Scientist: A methionine juts from the start of a helix in our target, the peptidase S9 prolyl oligopeptidase catalytic domain-containing protein from a Verrucomicrobiota bacterium. A 73-residue minibinder is designed to sit against it.

The target sequence is MADLGTAGVADPKRIAAMGGSMGGFATLRALEMRPDLFACGVDEFGPADEAVSFRSSPSYWSNILARWRRRAGDADHDPEWNRKISPLYHVDAVRAPLLIGQGKNDPRVTLANADAMVAALHKAKRELTYVVYPDEGHGFARPENQFDFYGRVEEFLAKHLGGRAELWKKVAGSSAELK

The starting binder is MTARELADREFEEAKRKAREVGPDDSAFVYFFALAVADEIAEEYGLDFREILLEHAEEGYNPDSGFRLVARRQ

Co-folded model of the target and the binder:
């Protein structure tokens, strides 16, 4: 509605953040930490509660990155720290629209995790598109679901960054459920 | 070296290192580079948005962990 007249014209000063898994976590945090800089974000099955994420933490770090690690601590056993760093507890800071994609059977970043984040965003009245794939786990493996999500991302980016947008249609055989 | 060149190098080095590690680790490396470049921009009065735009990609890349995207004409 408010995007009339801009859908076909790219705005090179608008920036989106996007990523999957830990990249989805980083996307959510970026929009929370710098709501003034991002026009939109795309979160693919990103953890919203960091306690689970630190059990699979990175195997490398520079000394600068090691400082972040020490400050993050053991989120599994420090609930106050977990709330400080986890996207789920800072949704009020989000201003930009989000597109979230999630596999229903994801054993690493569970559906319950994404549902909690979505519920918090809805309660805060943030603009959100939430797509669930009932036959996917961690990552979208079926080509039909990959093409479905890719098309939704391209349409979403055109809406919020400008530029050309192909008319998106649901991909035949995709299990996508727009929530 | 100018402050802007220093900020740009932080991004380029982070992108290079991120390609050497797995997706989860690359997301942290790149996000940390954002934080460092933000501090440089604030300290030296640079336009952080313009720095981000220099390092943004134009489209979706499923092989990347975390990335910035901007559309160019």

How do they fit together?

Colleague: Every structure and binding outcome here is a computed prediction, with no experimental measurement behind it. That methionine is the target's M22, and the binder's second helix lies across it. The third helix covers the target's I15 and L37, while the binder's strand pairs with the target's backbone at A16 and M18.

Scientist: What does L52R/R71T do to the binder?

Colleague: Predicted affinity is much lower, and the complex has no reliable pose. Originally, L52 in the third helix rests against the target's I15, and the binder's R71 forms a salt bridge with the target's E154 and touches L161. Arginine brings charge to a greasy contact, and threonine cannot make that bridge. Either mutation could be responsible.

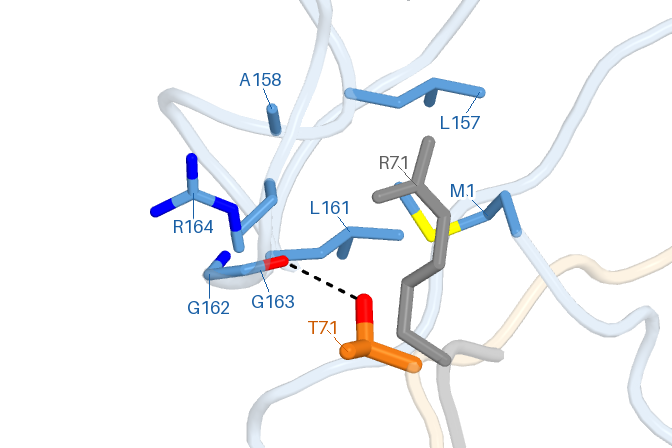
R71T is shown near the target's L157, A158 and L161, with the old side chain gray, the new one orange and target residues blue. Dashes in these pictures mark polar contacts in a single prediction; the discussion ignores those that don't recur across predictions.

Scientist: And D25S, in the second helix?

Colleague: It is predicted to impair binding, and the binder's placement becomes uncertain. D25 only grazes the target's Y60, so the contacts offer little explanation. The starting sequence remains the best design so far.

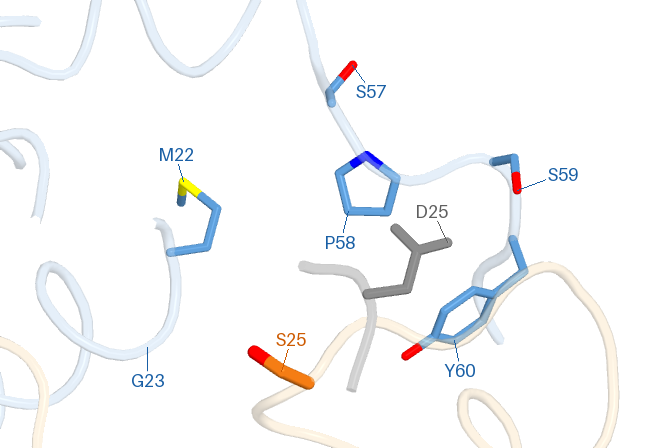
D25S is laid onto the earlier design's pose, near the target's M22, S59 and Y60.

Scientist: How does F32Y/F66S fare?

Colleague: The modelled interaction gets weaker, again without a dependable pose. F32 has no consistent target contact at this stage, but F66, on the binder's strand, nestles against the target's A17, A26 and T27. A small polar serine would probably leave that space empty, though this design cannot separate the two mutations.

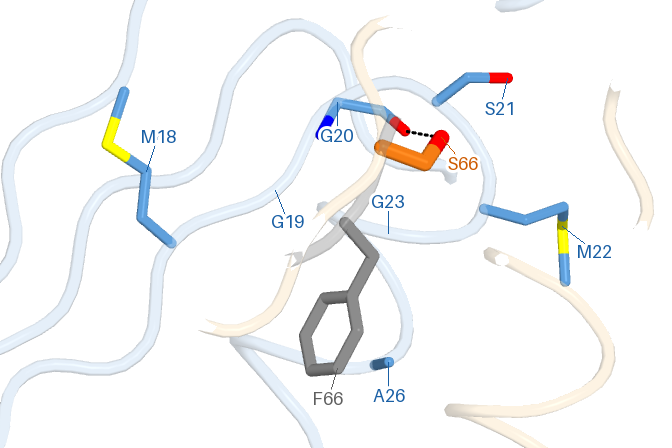
F66S is shown with the target's M18, G19, G23 and A26.

Scientist: What about F28M?

Colleague: Predicted affinity is much higher. In the second helix, the phenylalanine touches the target's M22 and W61, whereas the methionine lies against M22 and F25. A flexible hydrophobic chain may fit here more easily than a rigid ring. The gain comes even though the binder's G65 loses its backbone hydrogen bond to the target's G20. This becomes the best design so far.

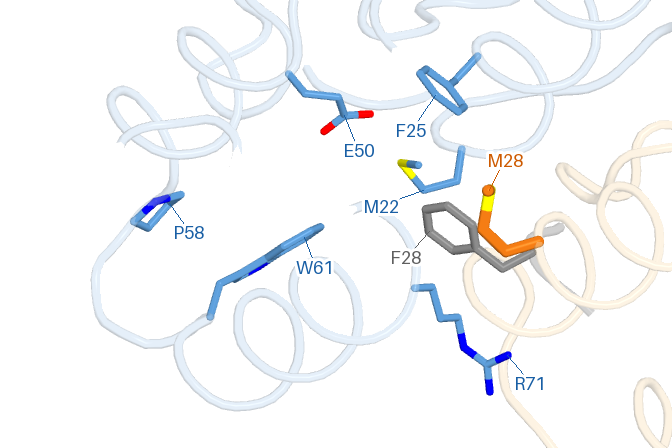
F28M is shown among the target's M22, F25 and W61.

Scientist: With M28 in place, what does F66L do?

Colleague: It is predicted to impair binding. Leucine still reaches the target's A26 but loses A17 and T27. It is hydrophobic, but seemingly too small to span the space the ring fills.

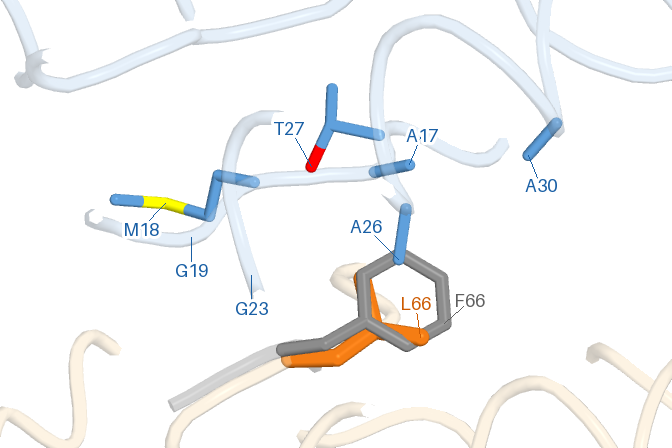
F66L is shown with the target's A17, A26 and T27.

Scientist: And R71K, near the binder's C-terminus?

Colleague: Predicted affinity is essentially unchanged. Lysine gives up the salt bridge to the target's E154 and leans against A10 and L161 instead. Either those contacts compensate or the bridge contributes little. The best design so far keeps arginine.

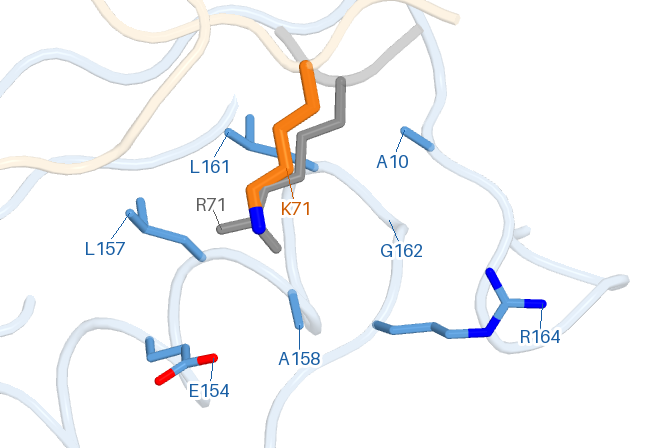
R71K is shown near the target's A10, E154 and L161.

Scientist: What happens with F66M?

Colleague: The modelled interaction gets much weaker. Like leucine, methionine retains only the target's A26, losing A17 and T27. This suggests that the small target side chains here leave room best filled by a broad, flat ring. The contacts do not explain why methionine fares worse than leucine.

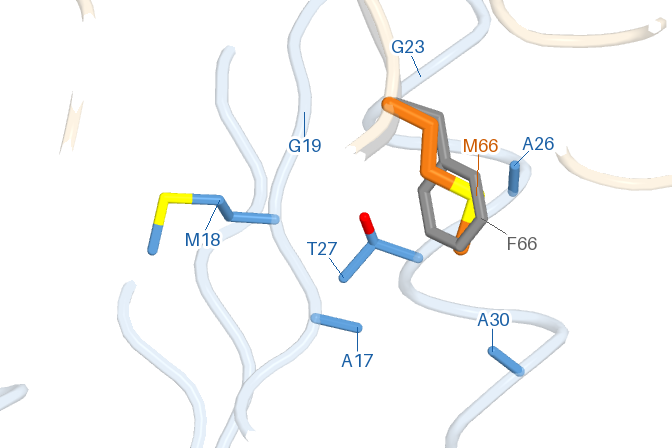
F66M is shown with the target's A17, A26 and T27.

Scientist: How about D25E/V69I?

Colleague: The pair is predicted to improve binding. Neither aspartate nor glutamate at binder position 25 holds a consistent contact here. On the strand, I69 keeps valine's backbone hydrogen bond to the target's A16 and its contact with M18, and the bond between the binder's G65 and the target's G20 returns. Isoleucine suits a strand and may cover M18 more fully, but neither mutation can take sole credit. Both join M28 in the best design so far.

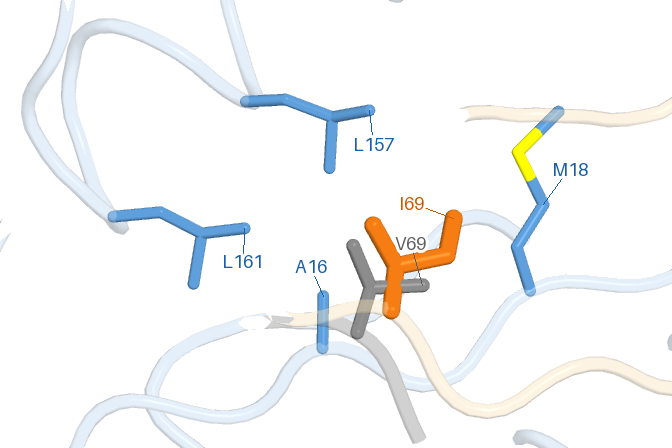
V69I is shown beside the target's A16, M18, L157 and L161.

Scientist: What comes of A14M/F48Y?

Colleague: Predicted affinity falls sharply. Position 14, in the binder's first helix, stays clear of the target, and Y48 in the third helix meets the target's R34 and L37 just as F48 does. The binder's F66 and I69 even gain contacts, with the target's G23 and L157 respectively, so the contacts do not account for the loss. The bulkier methionine might disturb the binder's fold, or the hydroxyl might be poorly accommodated.

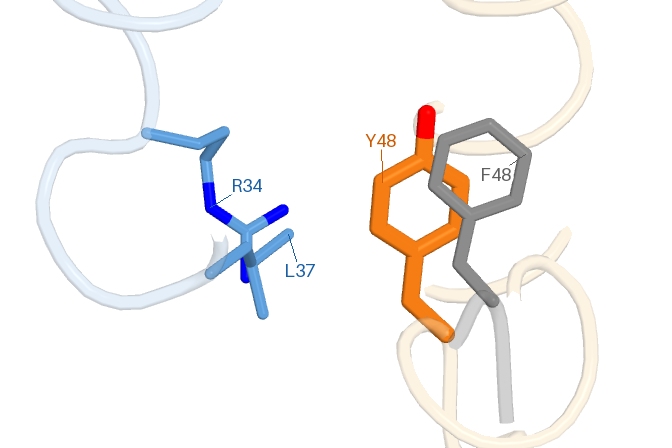
F48Y is shown beside the target's R34 and L37.

Scientist: And Q73H, at the binder's tip?

Colleague: The modelled interaction is about as strong as before. Glutamine brushes the target's V9, A10 and P12, and histidine brushes only A10. Elsewhere, the binder's F32 trades the target's I64 for the target's R71. The tip seems too loosely engaged to matter much, and glutamine stays.

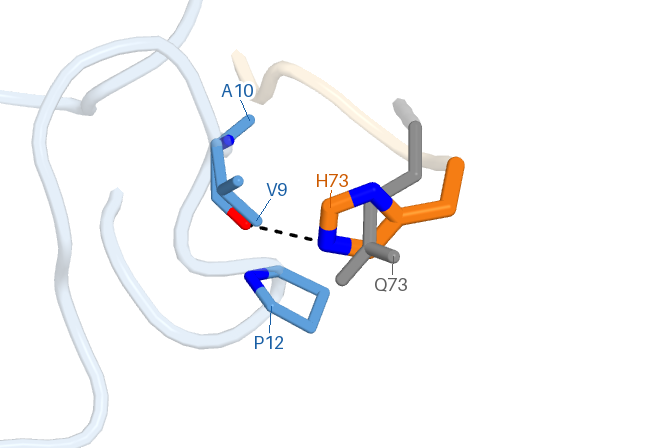
Q73H is shown near the target's V9, A10 and P12.

Scientist: What does F31M/E39D do in the second helix?

Colleague: Together they are predicted to impair binding. F31 sits among the target's A26, R29, M33 and W68. Methionine keeps A26 and W68 and adds F25, but loses R29 and M33, while the binder's F48 slips off the target's R34. Position 39 has no lasting contact with either side chain. Losing the ring is the likelier cause, although E39D may contribute.

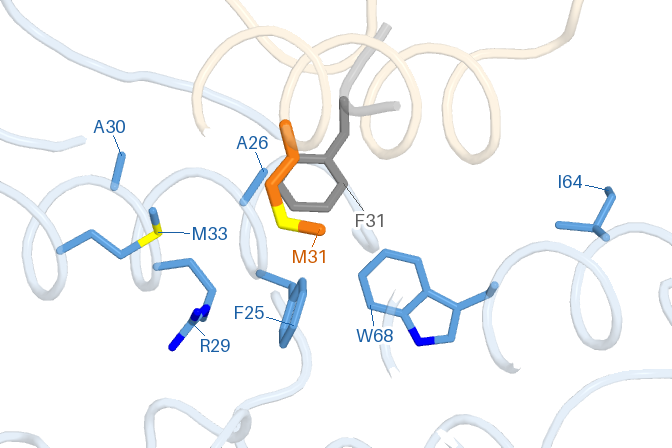
F31M is shown among the target's F25, A26, R29, M33 and W68.

Scientist: And F31V on its own?

Colleague: Predicted affinity is far lower. Valine reaches only the target's A26, and the binder's M28 and F32 lose the contacts they have by now with the target's W61 and I64. The binder's Y60 gains a hydrogen bond to the backbone of the target's Y150 and a contact with L157, evidently without making up the loss. Position 31 appears to need a large side chain to reach across this patch.

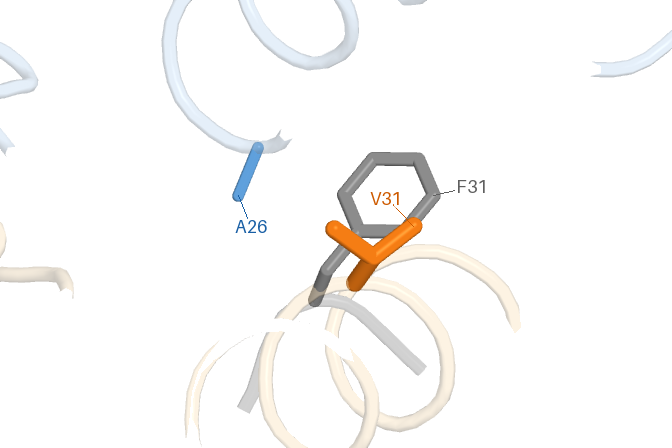
F31V is shown beside the target's A26, with the old binder laid onto the new pose.

Scientist: How does E42F/F48L compare with the best design so far?

Colleague: Predicted binding hardly changes. Position 42, in the second helix, makes no regular target contact before or after. L48 keeps the target's L37 and loses R34, while the binder's R49, F66 and L68 pick up the target's K13, G23 and A17 respectively. A ring at 48 seems dispensable, at least alongside E42F. Neither mutation is carried forward.

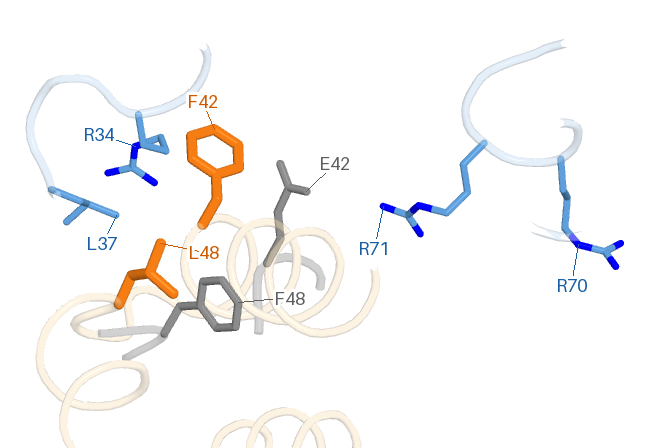
F48L and E42F are shown with the target's R34, L37, R70 and R71.

Scientist: What about L68K, on the strand?

Colleague: It is predicted to impair binding severely, and no convincing pose emerges. L68 tucks against the target's I15 and F38. Lysine would put a charge between those hydrophobic side chains, probably at a high cost in lost hydration.

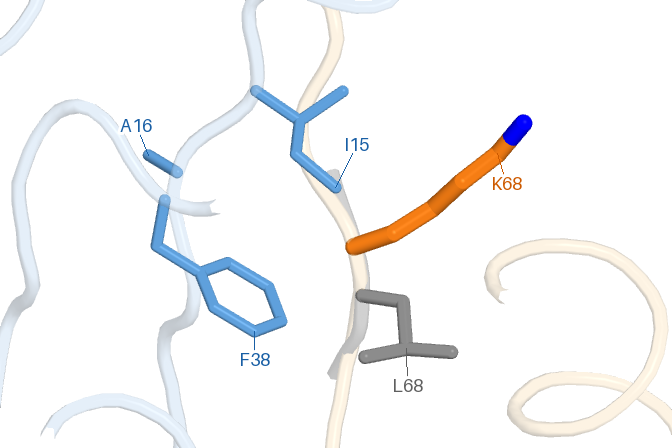
L68K is shown with the target's I15, A16 and F38.

Scientist: And Q73N?

Colleague: Predicted affinity stays about level. Where glutamine only skims the target, asparagine settles against its A10 and hydrogen-bonds to that backbone. A bond at the end of a chain may do little more than replace one to water. Glutamine stays.

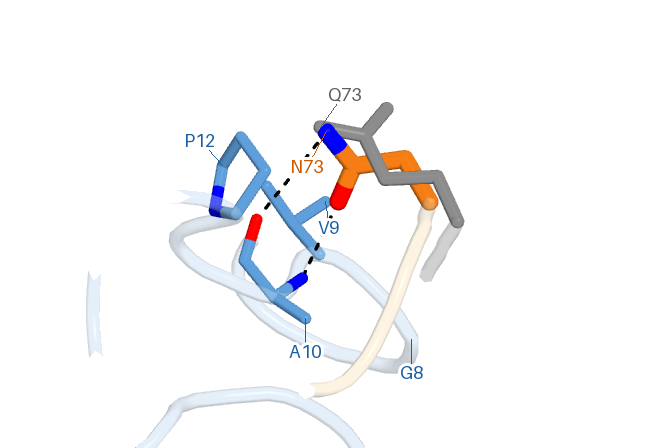
Q73N is shown near the target's V9, A10 and P12.

Scientist: What does L34M/R67N do?

Colleague: The modelled interaction gets stronger, and both mutations are kept. In the second helix, L34 grazes the target's F38, and M34 grazes A30 as well. On the strand, N67 preserves arginine's backbone hydrogen bond to the target's M18. The binder's Y60, F66 and L68 gain the target's G19, G23 and A17 respectively, while its A27, F48 and Y60 lose M22, R34 and Y150. The strand may seat more snugly, but the contacts single out neither mutation.

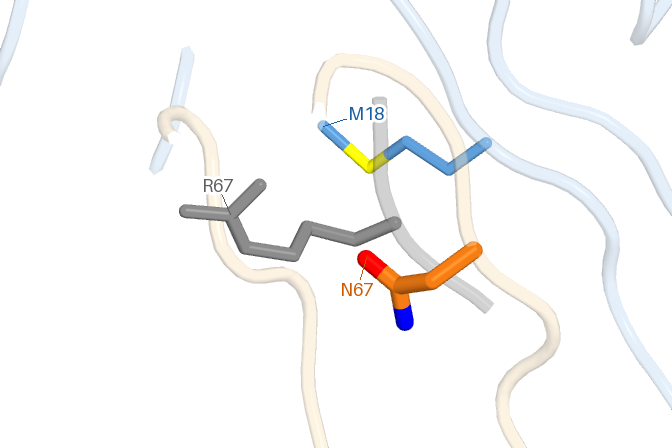
R67N is shown beside the target's M18.

Scientist: Which design comes out best overall?

Colleague: That one, carrying D25E/F28M/L34M/R67N/V69I. Its predicted affinity is much higher than the starting binder's, and its interface is modelled with confidence.

Its sequence is MTARELADREFEEAKRKAREVGPDESAMVYFFAMAVADEIAEEYGLDFREILLEHAEEGYNPDSGFNLIARRQ

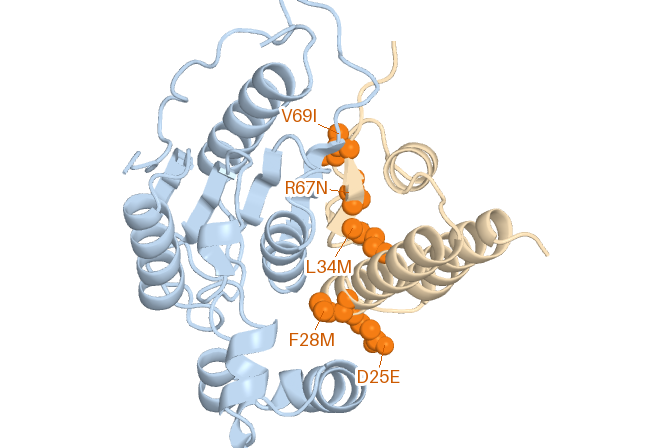
The final complex is shown with the target pale blue, the binder pale orange and the side chains that differ from the start as orange spheres.

Scientist: So what does this target want from a binder?

Colleague: The predictions favor a hydrophobic interface beside a paired strand. They prefer flexible methionine at binder position 28, against the target's M22, F25 and W68. They prefer phenylalanine at 31, against the target's A26, R29 and M33, and at 66, against A17, G23, A26 and T27. Leucines at 52 and 68 cover the target's I15 and F38, while binder positions 65, 67 and 69 bond through their backbones to the target's G20, M18 and A16.

Polar contacts surround this core in the final model. The binder's D24 hydrogen-bonds to the target's S21, and its R49 to the backbone of the target's K13, D36 and L37. Its E25 and D38 form salt bridges with the target's R67 and R34, though their individual worth is unknown.

The binder's tail tolerates lysine at 71 and histidine or asparagine at 73. The predictions argue against giving up the rings at 31 and 66, putting serine at 25, and burying a charge at 68 or, less certainly, at 52.